The target is a conjugal transfer protein from Fastidiosibacteraceae, or possibly one domain of it.

Target sequence: MKVKYEETTEYKLWQYIQNASSDVILREDFILLDSDRQVTRALNALIKKGKIAKLGYGIYVRLSYSELTGKSYLPNGFVAVAREALTRLGIRWDISEAEKSYNAGESQQVPANPATKILDRFRRTISYRGMELRFE

The site runs from strands and loops around Ser66 to Gly77, across helices bearing Val79 and Tyr102, to loops around Pro111 and Arg129. The binder has 71 residues, with two helices joined by a loop.

Starting binder: NEEIKEQILAILKRLAEGYEEMFEKYGNRYYIAKNMPTPEGKALAEALKQELQQGEKIYQQMVLLKRRLLQ

The two are predicted to dock like this:
Amino acid sequence: MKVKYEETTEYKLWQYIQNASSDVILREDFILLDSDRQVTRALNALIKKGKIAKLGYGIYVRLSYSELTGKSYLPNGFVAVAREALTRLGIRWDISEAEKSYNAGESQQVPANPATKILDRFRRTISYRGMELRFE
Amino acid sequence: NEEIKEQILAILKRLAEGYEEMFEKYGNRYYIAKNMPTPEGKALAEALKQELQQGEKIYQQMVLLKRRLLQ
């Protein structure tokens, strides 16, 4: 007997993700939903459908699907979602030296893609479509 | 006719690609600027917010147009 799609782990994950207040999705949010294997399979299925992207180990982001292009895109800034992921993971961080210099009036150049100052040990890569969160 | 419809759909796809790139890039810039304490930073954040909102409005109009063309 086929399991109805509405009863699958994939459907349950997607319902949670659709209703989440944040675009940042952590694998650990689903530790009690199903087995690790089933959660992994469901996340991979959502990635294949373009509903989420993997930013790094255990870190995902909800995407917007474009019926105009047939592709998915990130609706908000990459640095914003990457820094939110750090916060959700309990990793302390601060704005870059470039941001601090601009805020202090020491630079006239507004940072467009700043690094992030990491204050705790963190060894995971966070990346999206050729963009990588740079650490300083 | 179908040839004209296809040309319009191709233009919409090109425009949509541009808006999607803008949302990602300006979204980043807006995030940085919105937390700046200077009057110049606040003005930049407001300008970026207005551009993003206007872009989203136009983007949604393009979605509606495509849906009508495919009816």
């Amino acid at each position: 007997m086929k399991v109805k799609y509405e009863e699958t782990t994939e459907y349950k994950l997607w319902q949670y993700i659709q209703n989440a207040s944040s675009d940042v999705i952590l694998r650990e949010d689903f530790i009690l939903l199903d087995s690790d294997r089933q959660v992994t399979r469901a996340l991979n299925a959502l990635i294949k459908k373009g509903k989420i992207a993997k930013l790094g180990y255990g870190i995902y982001v909800r995407l917007s699907y474009s019926e105009l292009t047939g592709k998915s895109y990130l609706p908000n800034g990459f640095v914003a979602v990457a820094r939110e992921a750090l916060t959700r993971l309990g990793i302390r961080w601060d704005i870059s030296e470039a941001e601090k210099s601009y805020n202090a009036g020491e630079s006239q150049q507004v940072p467009a893609n700043p690094a992030t100052k990491i204050l705790d040990r963190f060894r995971r890569t966070i990346s999206y479509r050729g963009m990588e969160l740079r650490f300083e | 006719n179908e040839e004209i419809k296809e040309q319009i759909l191709a233009i919409l796809k090109r425009l949509a690609e541009g808006y999607e790139e803008m949302f990602e890039k300006y979204g980043n810039r807006y995030y940085i600027a919105k937390n700046m304490p200077t009057p110049e930073g606040k003005a930049l954040a407001e300008a970026l917010k207005q551009e993003l909102q206007q872009g989203e409005k136009i983007y949604q109009q393009m979605v509606l147009l495509k849906r009508r063309l495919l009816q």

Every structure and outcome here is a model prediction, not an experimental result. Substitutions always refer to the binder.

## Trial 1: P37A

Problem: What does P37A, in the binder's loop, do to the starting design?

Solution: Predicted affinity rises, and this variant becomes the current lead. Alanine keeps proline's packing against target Asn103 and adds a backbone hydrogen bond to it, plausibly because alanine has the backbone NH that proline lacks.

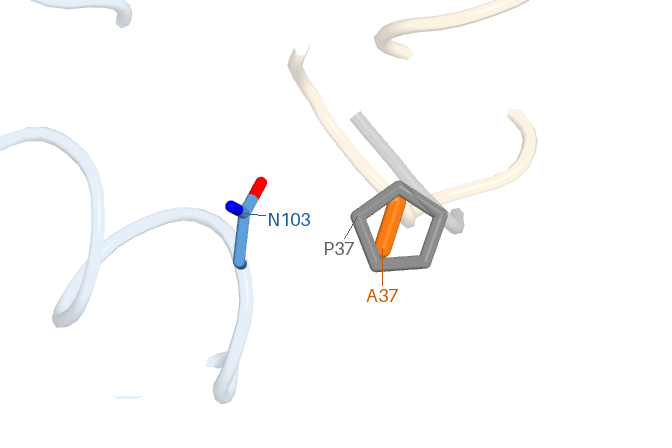
P37A beside target Asn103, with the old side chain gray, the new one orange and target residues blue. Dashes in these pictures mark polar contacts in a single prediction; the text counts only contacts that most of the models share.

## Trial 2: N35Q

Problem: How does N35Q, late in the first helix, compare with the current lead?

Solution: Predicted affinity holds about level, so the lead stays. Asparagine's backbone hydrogen bond to target Asn103 disappears, and the longer glutamine only grazes Arg83 and Asn103. Binder Ala37 also loses its packing, yet these losses appear to cost little.

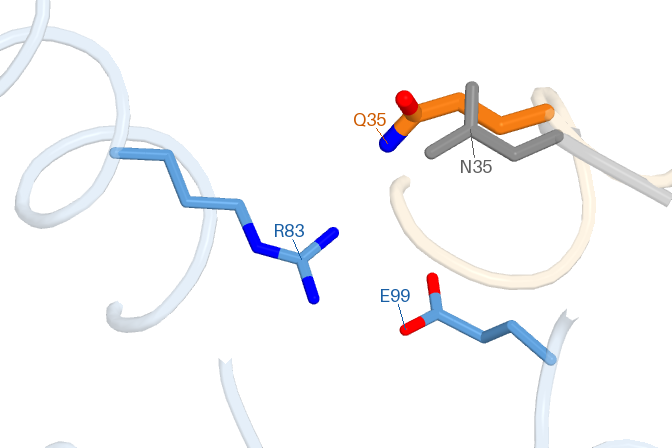
N35Q with target Arg83 and Glu99.

## Trial 3: E20D

Problem: What follows from shortening a first-helix acid with E20D?

Solution: Predicted affinity falls sharply, with no reliable placement of the binder. Glutamate hydrogen-bonds to target Ser66 and Thr69 and rests against Tyr73. Aspartate keeps the charge but probably lacks the reach.

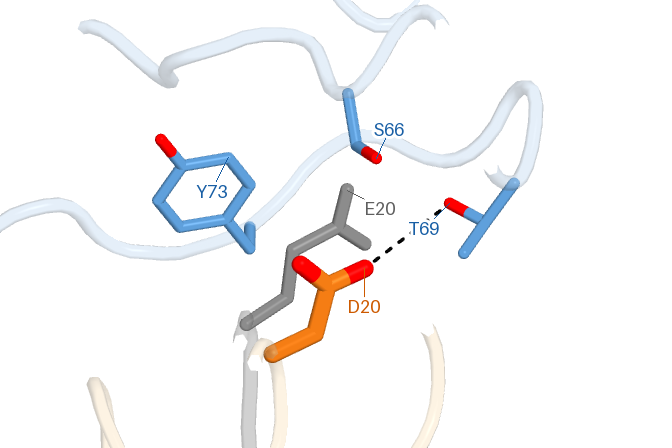
E20D with target Ser66, Thr69 and Tyr73.

## Trial 4: Y31D+T38L

Problem: How does Y31D+T38L, in the first helix and loop, fare?

Solution: Predicted affinity falls. Tyrosine covers target Val79, Ala80 and Arg83, whereas aspartate makes no lasting contact. Leucine, lacking threonine's hydroxyl, loses a hydrogen bond to target Tyr102 and lies against Gly105 instead. Either change could be responsible.

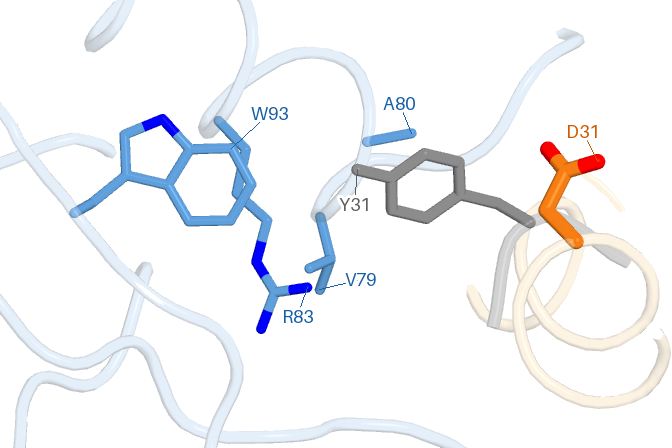
Y31D with target Val79, Ala80, Arg83 and Trp93.

## Trial 5: L44Q+Y59L

Problem: What happens with L44Q+Y59L, both in the second helix?

Solution: The pair lowers predicted affinity. Gln44 keeps leucine's contact with target Val110 and adds Tyr102. Leu59 loses tyrosine's hydrogen bond to target Ser66 and only brushes Leu68 and Tyr73. The missing hydroxyl is a plausible cause, though it is not tested alone.

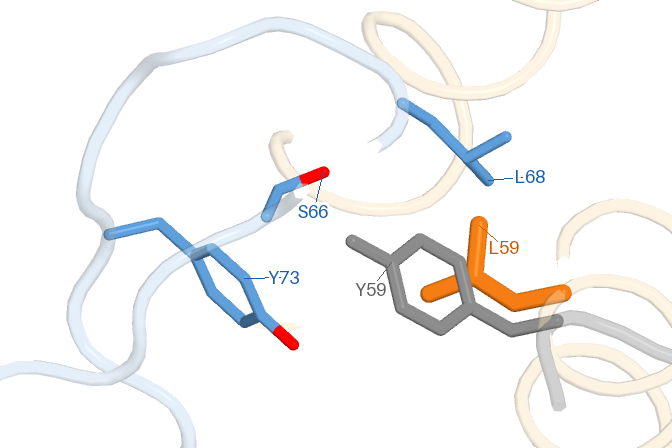
Y59L with target Ser66, Leu68 and Tyr73.

## Trial 6: G41A

Problem: What does adding a methyl group to the second helix with G41A do?

Solution: Predicted affinity barely moves, and the lead is unchanged. Alanine settles against target Tyr102, which glycine only skims, while binder Ala37 stops packing against target Asn103. The gain and loss may cancel.

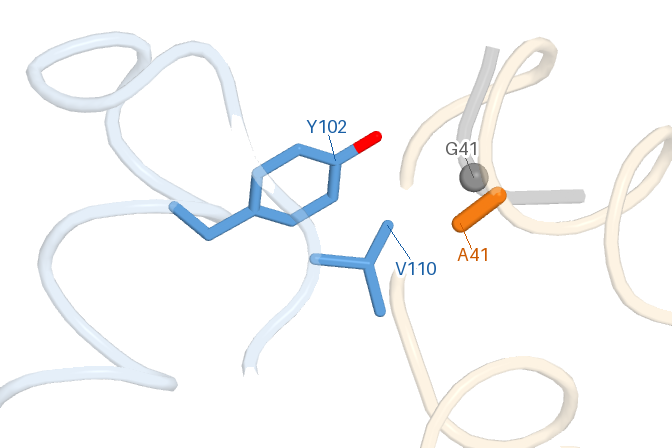
G41A with target Tyr102 and Val110.

## Trial 7: A16R

Problem: How does the first helix respond to A16R?

Solution: Predicted affinity falls steeply, and the model cannot place the binder confidently. Alanine's methyl sits against target Leu68, where a long, charged arginine probably has too little room.

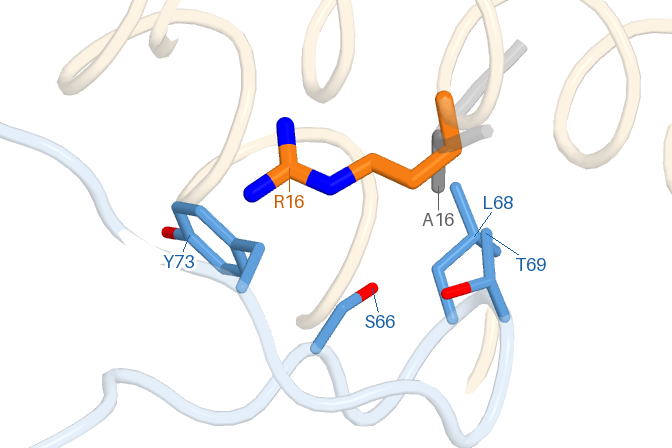
A16R with target Ser66, Leu68, Thr69 and Tyr73.

## Trial 8: E24D

Problem: What is the effect of E24D, also in the first helix?

Solution: There is a large fall in predicted affinity, and the binding mode becomes uncertain. Glutamate lies against target Tyr73 and Leu74, hydrogen-bonding to the Leu74 backbone and to Tyr128. Aspartate may be too short to span this region.

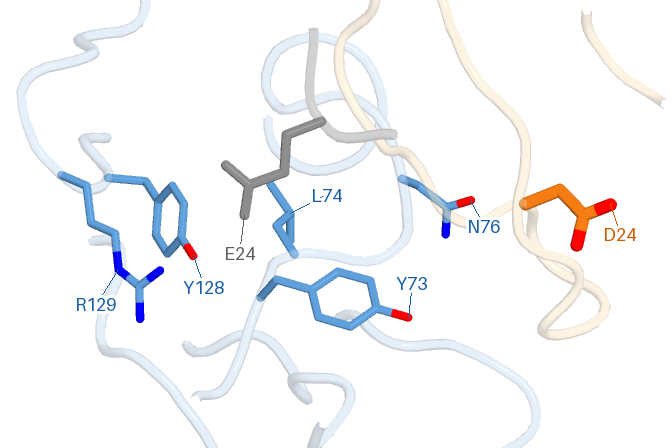
E24D laid onto the earlier design's pose, with target Tyr73, Leu74, Asn76, Tyr128 and Arg129.

## Trial 9: Y31W

Problem: What comes of enlarging a first-helix ring with Y31W?

Solution: Predicted affinity falls a long way, leaving no trustworthy complex. Tryptophan's wider double ring may not fit where tyrosine lies across target Val79, Ala80 and Arg83.

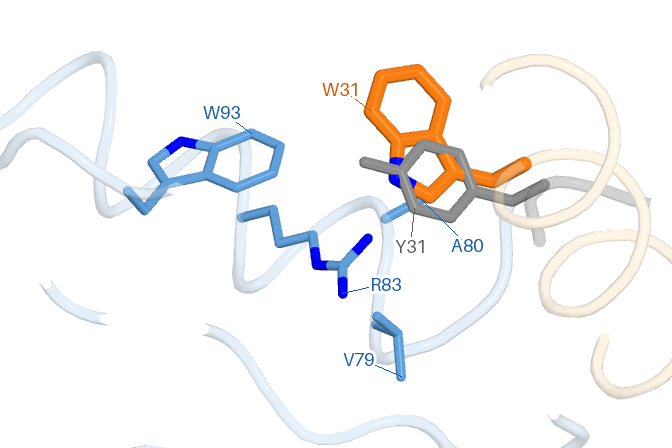
Y31W with target Val79, Ala80, Arg83 and Trp93.

## Trial 10: A16N

Problem: How does A16N, a modestly sized polar replacement, perform?

Solution: Predicted affinity again falls sharply, without a dependable pose. Asparagine is smaller than arginine, but it still puts extra bulk and polarity where alanine meets the hydrophobic target Leu68.

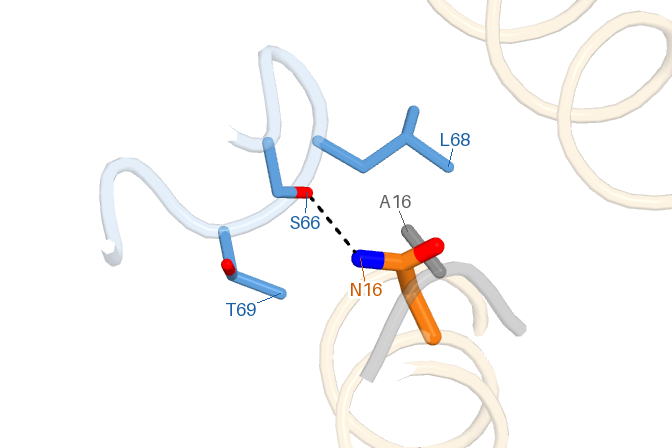
A16N with target Ser66, Leu68 and Thr69.

## Trial 11: E24R+N35F

Problem: What does E24R+N35F do to the first helix's interface?

Solution: The pair brings a steep fall in predicted affinity and an unresolved pose. Arginine reverses the charge near target Tyr128 and Arg129, while phenylalanine adds bulk at a position whose backbone bonds to target Asn103. Their effects cannot be separated.

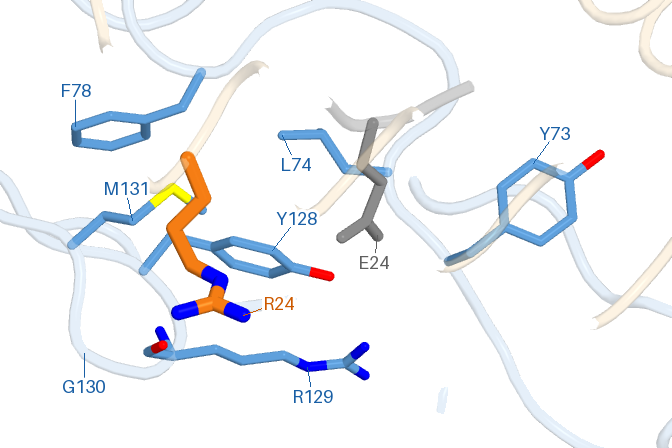
E24R laid onto the earlier design's pose, with target Tyr73, Leu74, Phe78, Tyr128, Arg129, Gly130 and Met131.

## Trial 12: E24W+N35Y

Problem: How do two aromatic replacements, E24W+N35Y, fare?

Solution: Predicted affinity falls heavily, and no convincing complex emerges. Tryptophan removes the carboxylate that bonds to target Leu74 and Tyr128, and tyrosine replaces a compact amide near target Asn103. This trial cannot tell which matters.

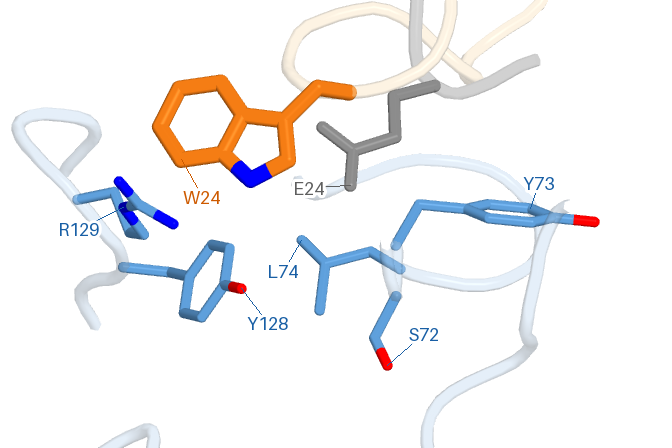
E24W with target Ser72, Tyr73, Leu74, Tyr128 and Arg129.

## Trial 13: E17K

Problem: What follows from reversing a first-helix charge with E17K?

Solution: Predicted affinity falls. Glutamate touches target Thr69 and forms a salt bridge with Lys71. Lysine hardly reaches Thr69, loses the bridge and may be repelled by that positive neighbor.

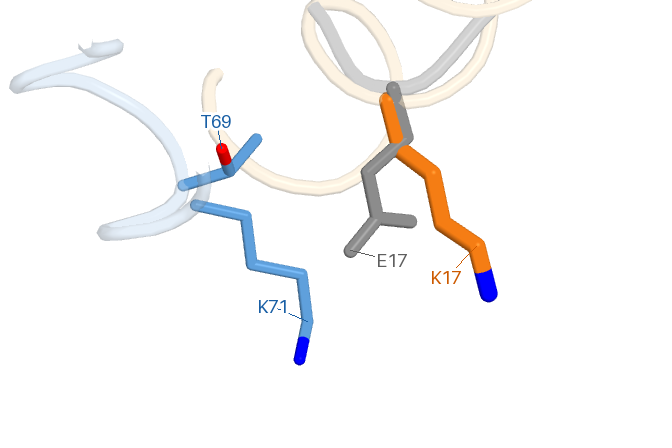
E17K with target Thr69 and Lys71.

## Trial 14: A16I+N35Y

Problem: What happens when A16I+N35Y enlarges two first-helix side chains?

Solution: Predicted affinity falls markedly, with the binder's position left in doubt. Branched isoleucine may crowd target Leu68, consistent with the other replacements of binder Ala16. Tyr35 could also be responsible, as it appears in the earlier unsuccessful pair.

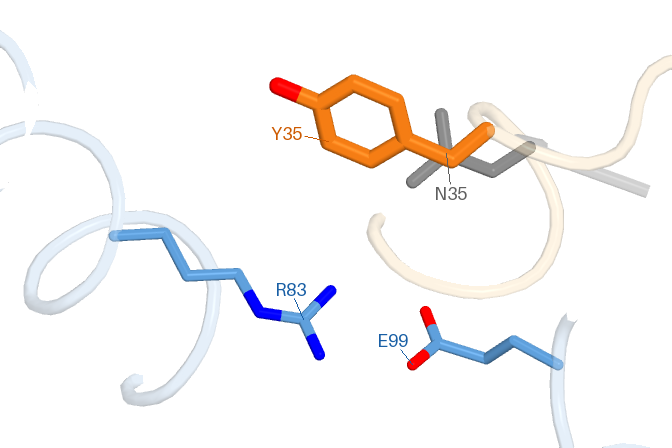
N35Y with target Arg83 and Glu99.

## Trial 15: M36L+L70E

Problem: How does M36L+L70E, in the loop and near the binder's end, fare?

Solution: Predicted affinity rises, and both substitutions enter the current lead. Leu36 keeps methionine's packing on target Tyr102 and Pro111 but drops Val110. Neither residue at position 70 holds a target contact. Binder Arg67 gains packing on target Glu67, while binder Lys66 loses a hydrogen bond to its backbone. These contacts do not clearly explain the gain.

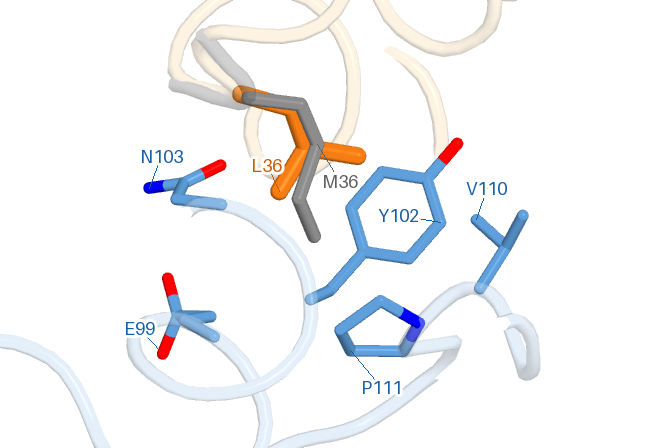
M36L with target Glu99, Tyr102, Asn103, Val110 and Pro111.

## Trial 16: Y31M

Problem: What does exchanging a ring for a flexible chain with Y31M do?

Solution: Predicted affinity falls sharply. Methionine keeps target Ala80 but loses Val79 and Arg83, and binder Asn28 also stops packing on Val79. Together with the aspartate and tryptophan variants, this suggests that tyrosine's particular shape suits the surface.

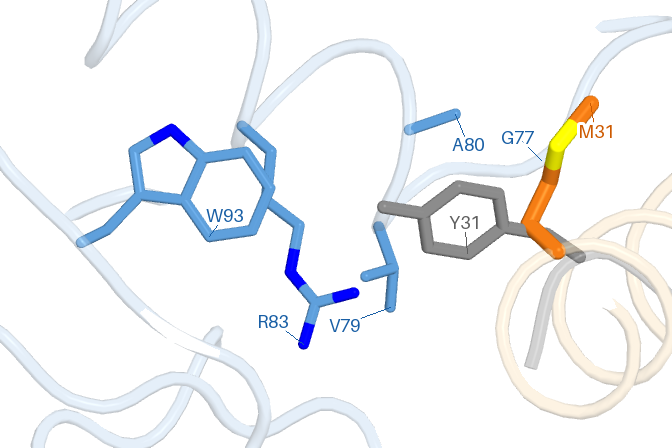
Y31M with target Gly77, Val79, Ala80, Arg83 and Trp93.

## Trial 17: E20Q

Problem: What is the effect of removing a charge at constant length with E20Q?

Solution: The fall in predicted affinity is large. Glutamine keeps the hydrogen bonds to target Ser66 and Thr69, although packing on target Tyr73 and Glu67 thins elsewhere. The local contacts do not explain so large a loss. Considered with E20D, it suggests that both charge and length matter.

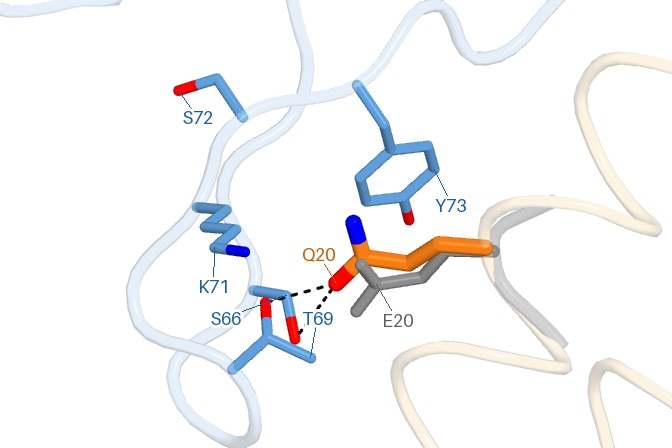
E20Q with target Ser66, Thr69, Lys71, Ser72 and Tyr73.

## Trial 18: E24W+A37T

Problem: How does E24W+A37T, in the first helix and loop, compare with the current lead?

Solution: Predicted affinity rises, making this the current lead. Trp24 gives up glutamate's hydrogen bonds and salt bridge but spreads across target Gly77, Phe78, Tyr128, Arg129 and Met131, a patch suited to a broad ring. Binder Glu21 takes over the bridge to Arg129, while binder Glu17 loses its bridge to target Lys71. Thr37 keeps alanine's contacts with target Asn103 and adds another hydrogen bond.

Neither substitution can claim the gain alone. The contrast with trial 12 casts suspicion on N35Y, though the lead has also changed since then.

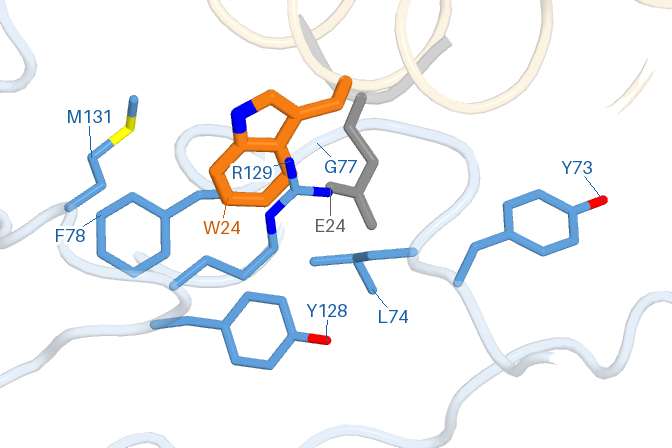
E24W with target Tyr73, Leu74, Gly77, Phe78, Tyr128, Arg129 and Met131.

## Trial 19: N35Q+I58T

Problem: What does N35Q+I58T, with one substitution in each helix, do?

Solution: Predicted affinity falls steeply. Gln35 stays against target Ile95 and Asn103 but loses asparagine's hydrogen bond to Glu99, and the binder's Glu21 bridge to target Arg129 disappears. Position 58 has no stable target contact either way, though threonine might weaken the helix. N35Q is neutral in an earlier lead, so the cause could be I58T, the new surroundings or both.

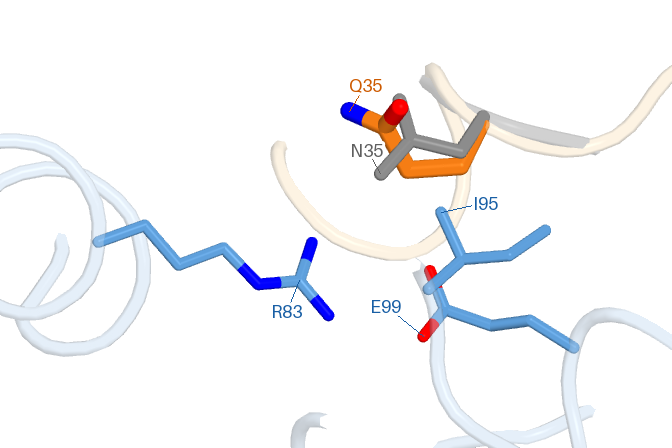
N35Q with target Arg83, Ile95 and Glu99.

## What this target favors

The best design comes from trial 18 and carries E24W+M36L+P37T+L70E relative to the start. Its predicted affinity is far higher, and its interface is modelled with confidence.

Final binder: NEEIKEQILAILKRLAEGYEEMFWKYGNRYYIAKNLTTPEGKALAEALKQELQQGEKIYQQMVLLKRRLEQ

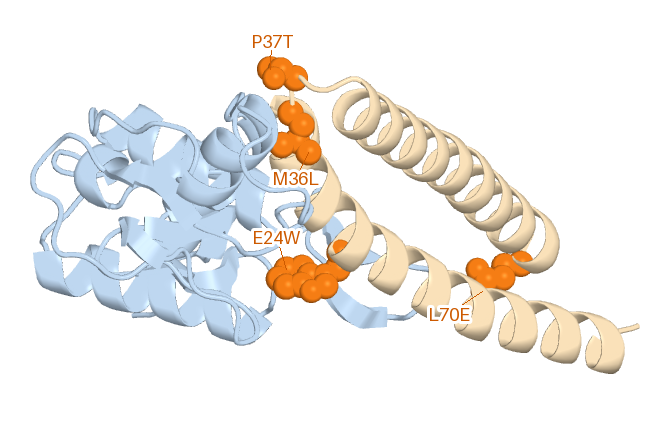
The final complex, with the target pale blue, the binder pale orange and side chains that differ from the start as orange spheres.

Around target Ser66 to Tyr73, the predictions favor a small binder Ala16 against Leu68 and a full-length, charged Glu20 bonding to Ser66. Binder Tyr59 also bonds to Ser66, while binder Met62, Val63 and Lys66 cover Leu68.

In the middle, they favor binder Trp24, introduced alongside Thr37, over the target's Phe78 and Met131, with binder Glu21 pairing with Arg129. Binder Asn28 bonds to the target backbone, and Tyr31 lies across target Val79 and Ala80.

At the loop, they favor a compact, polar binder Asn35 by target Glu99, a hydrophobic Leu36 against Tyr102 and Pro111, and a residue at 37 that can hydrogen-bond to Asn103.

The predictions discourage bulk at binder position 16, lysine at 17, a shorter or neutral residue at 20, aspartate at 24 and replacement of Tyr31. Aromatics at 35 also look unfavorable, though they are tested only in pairs.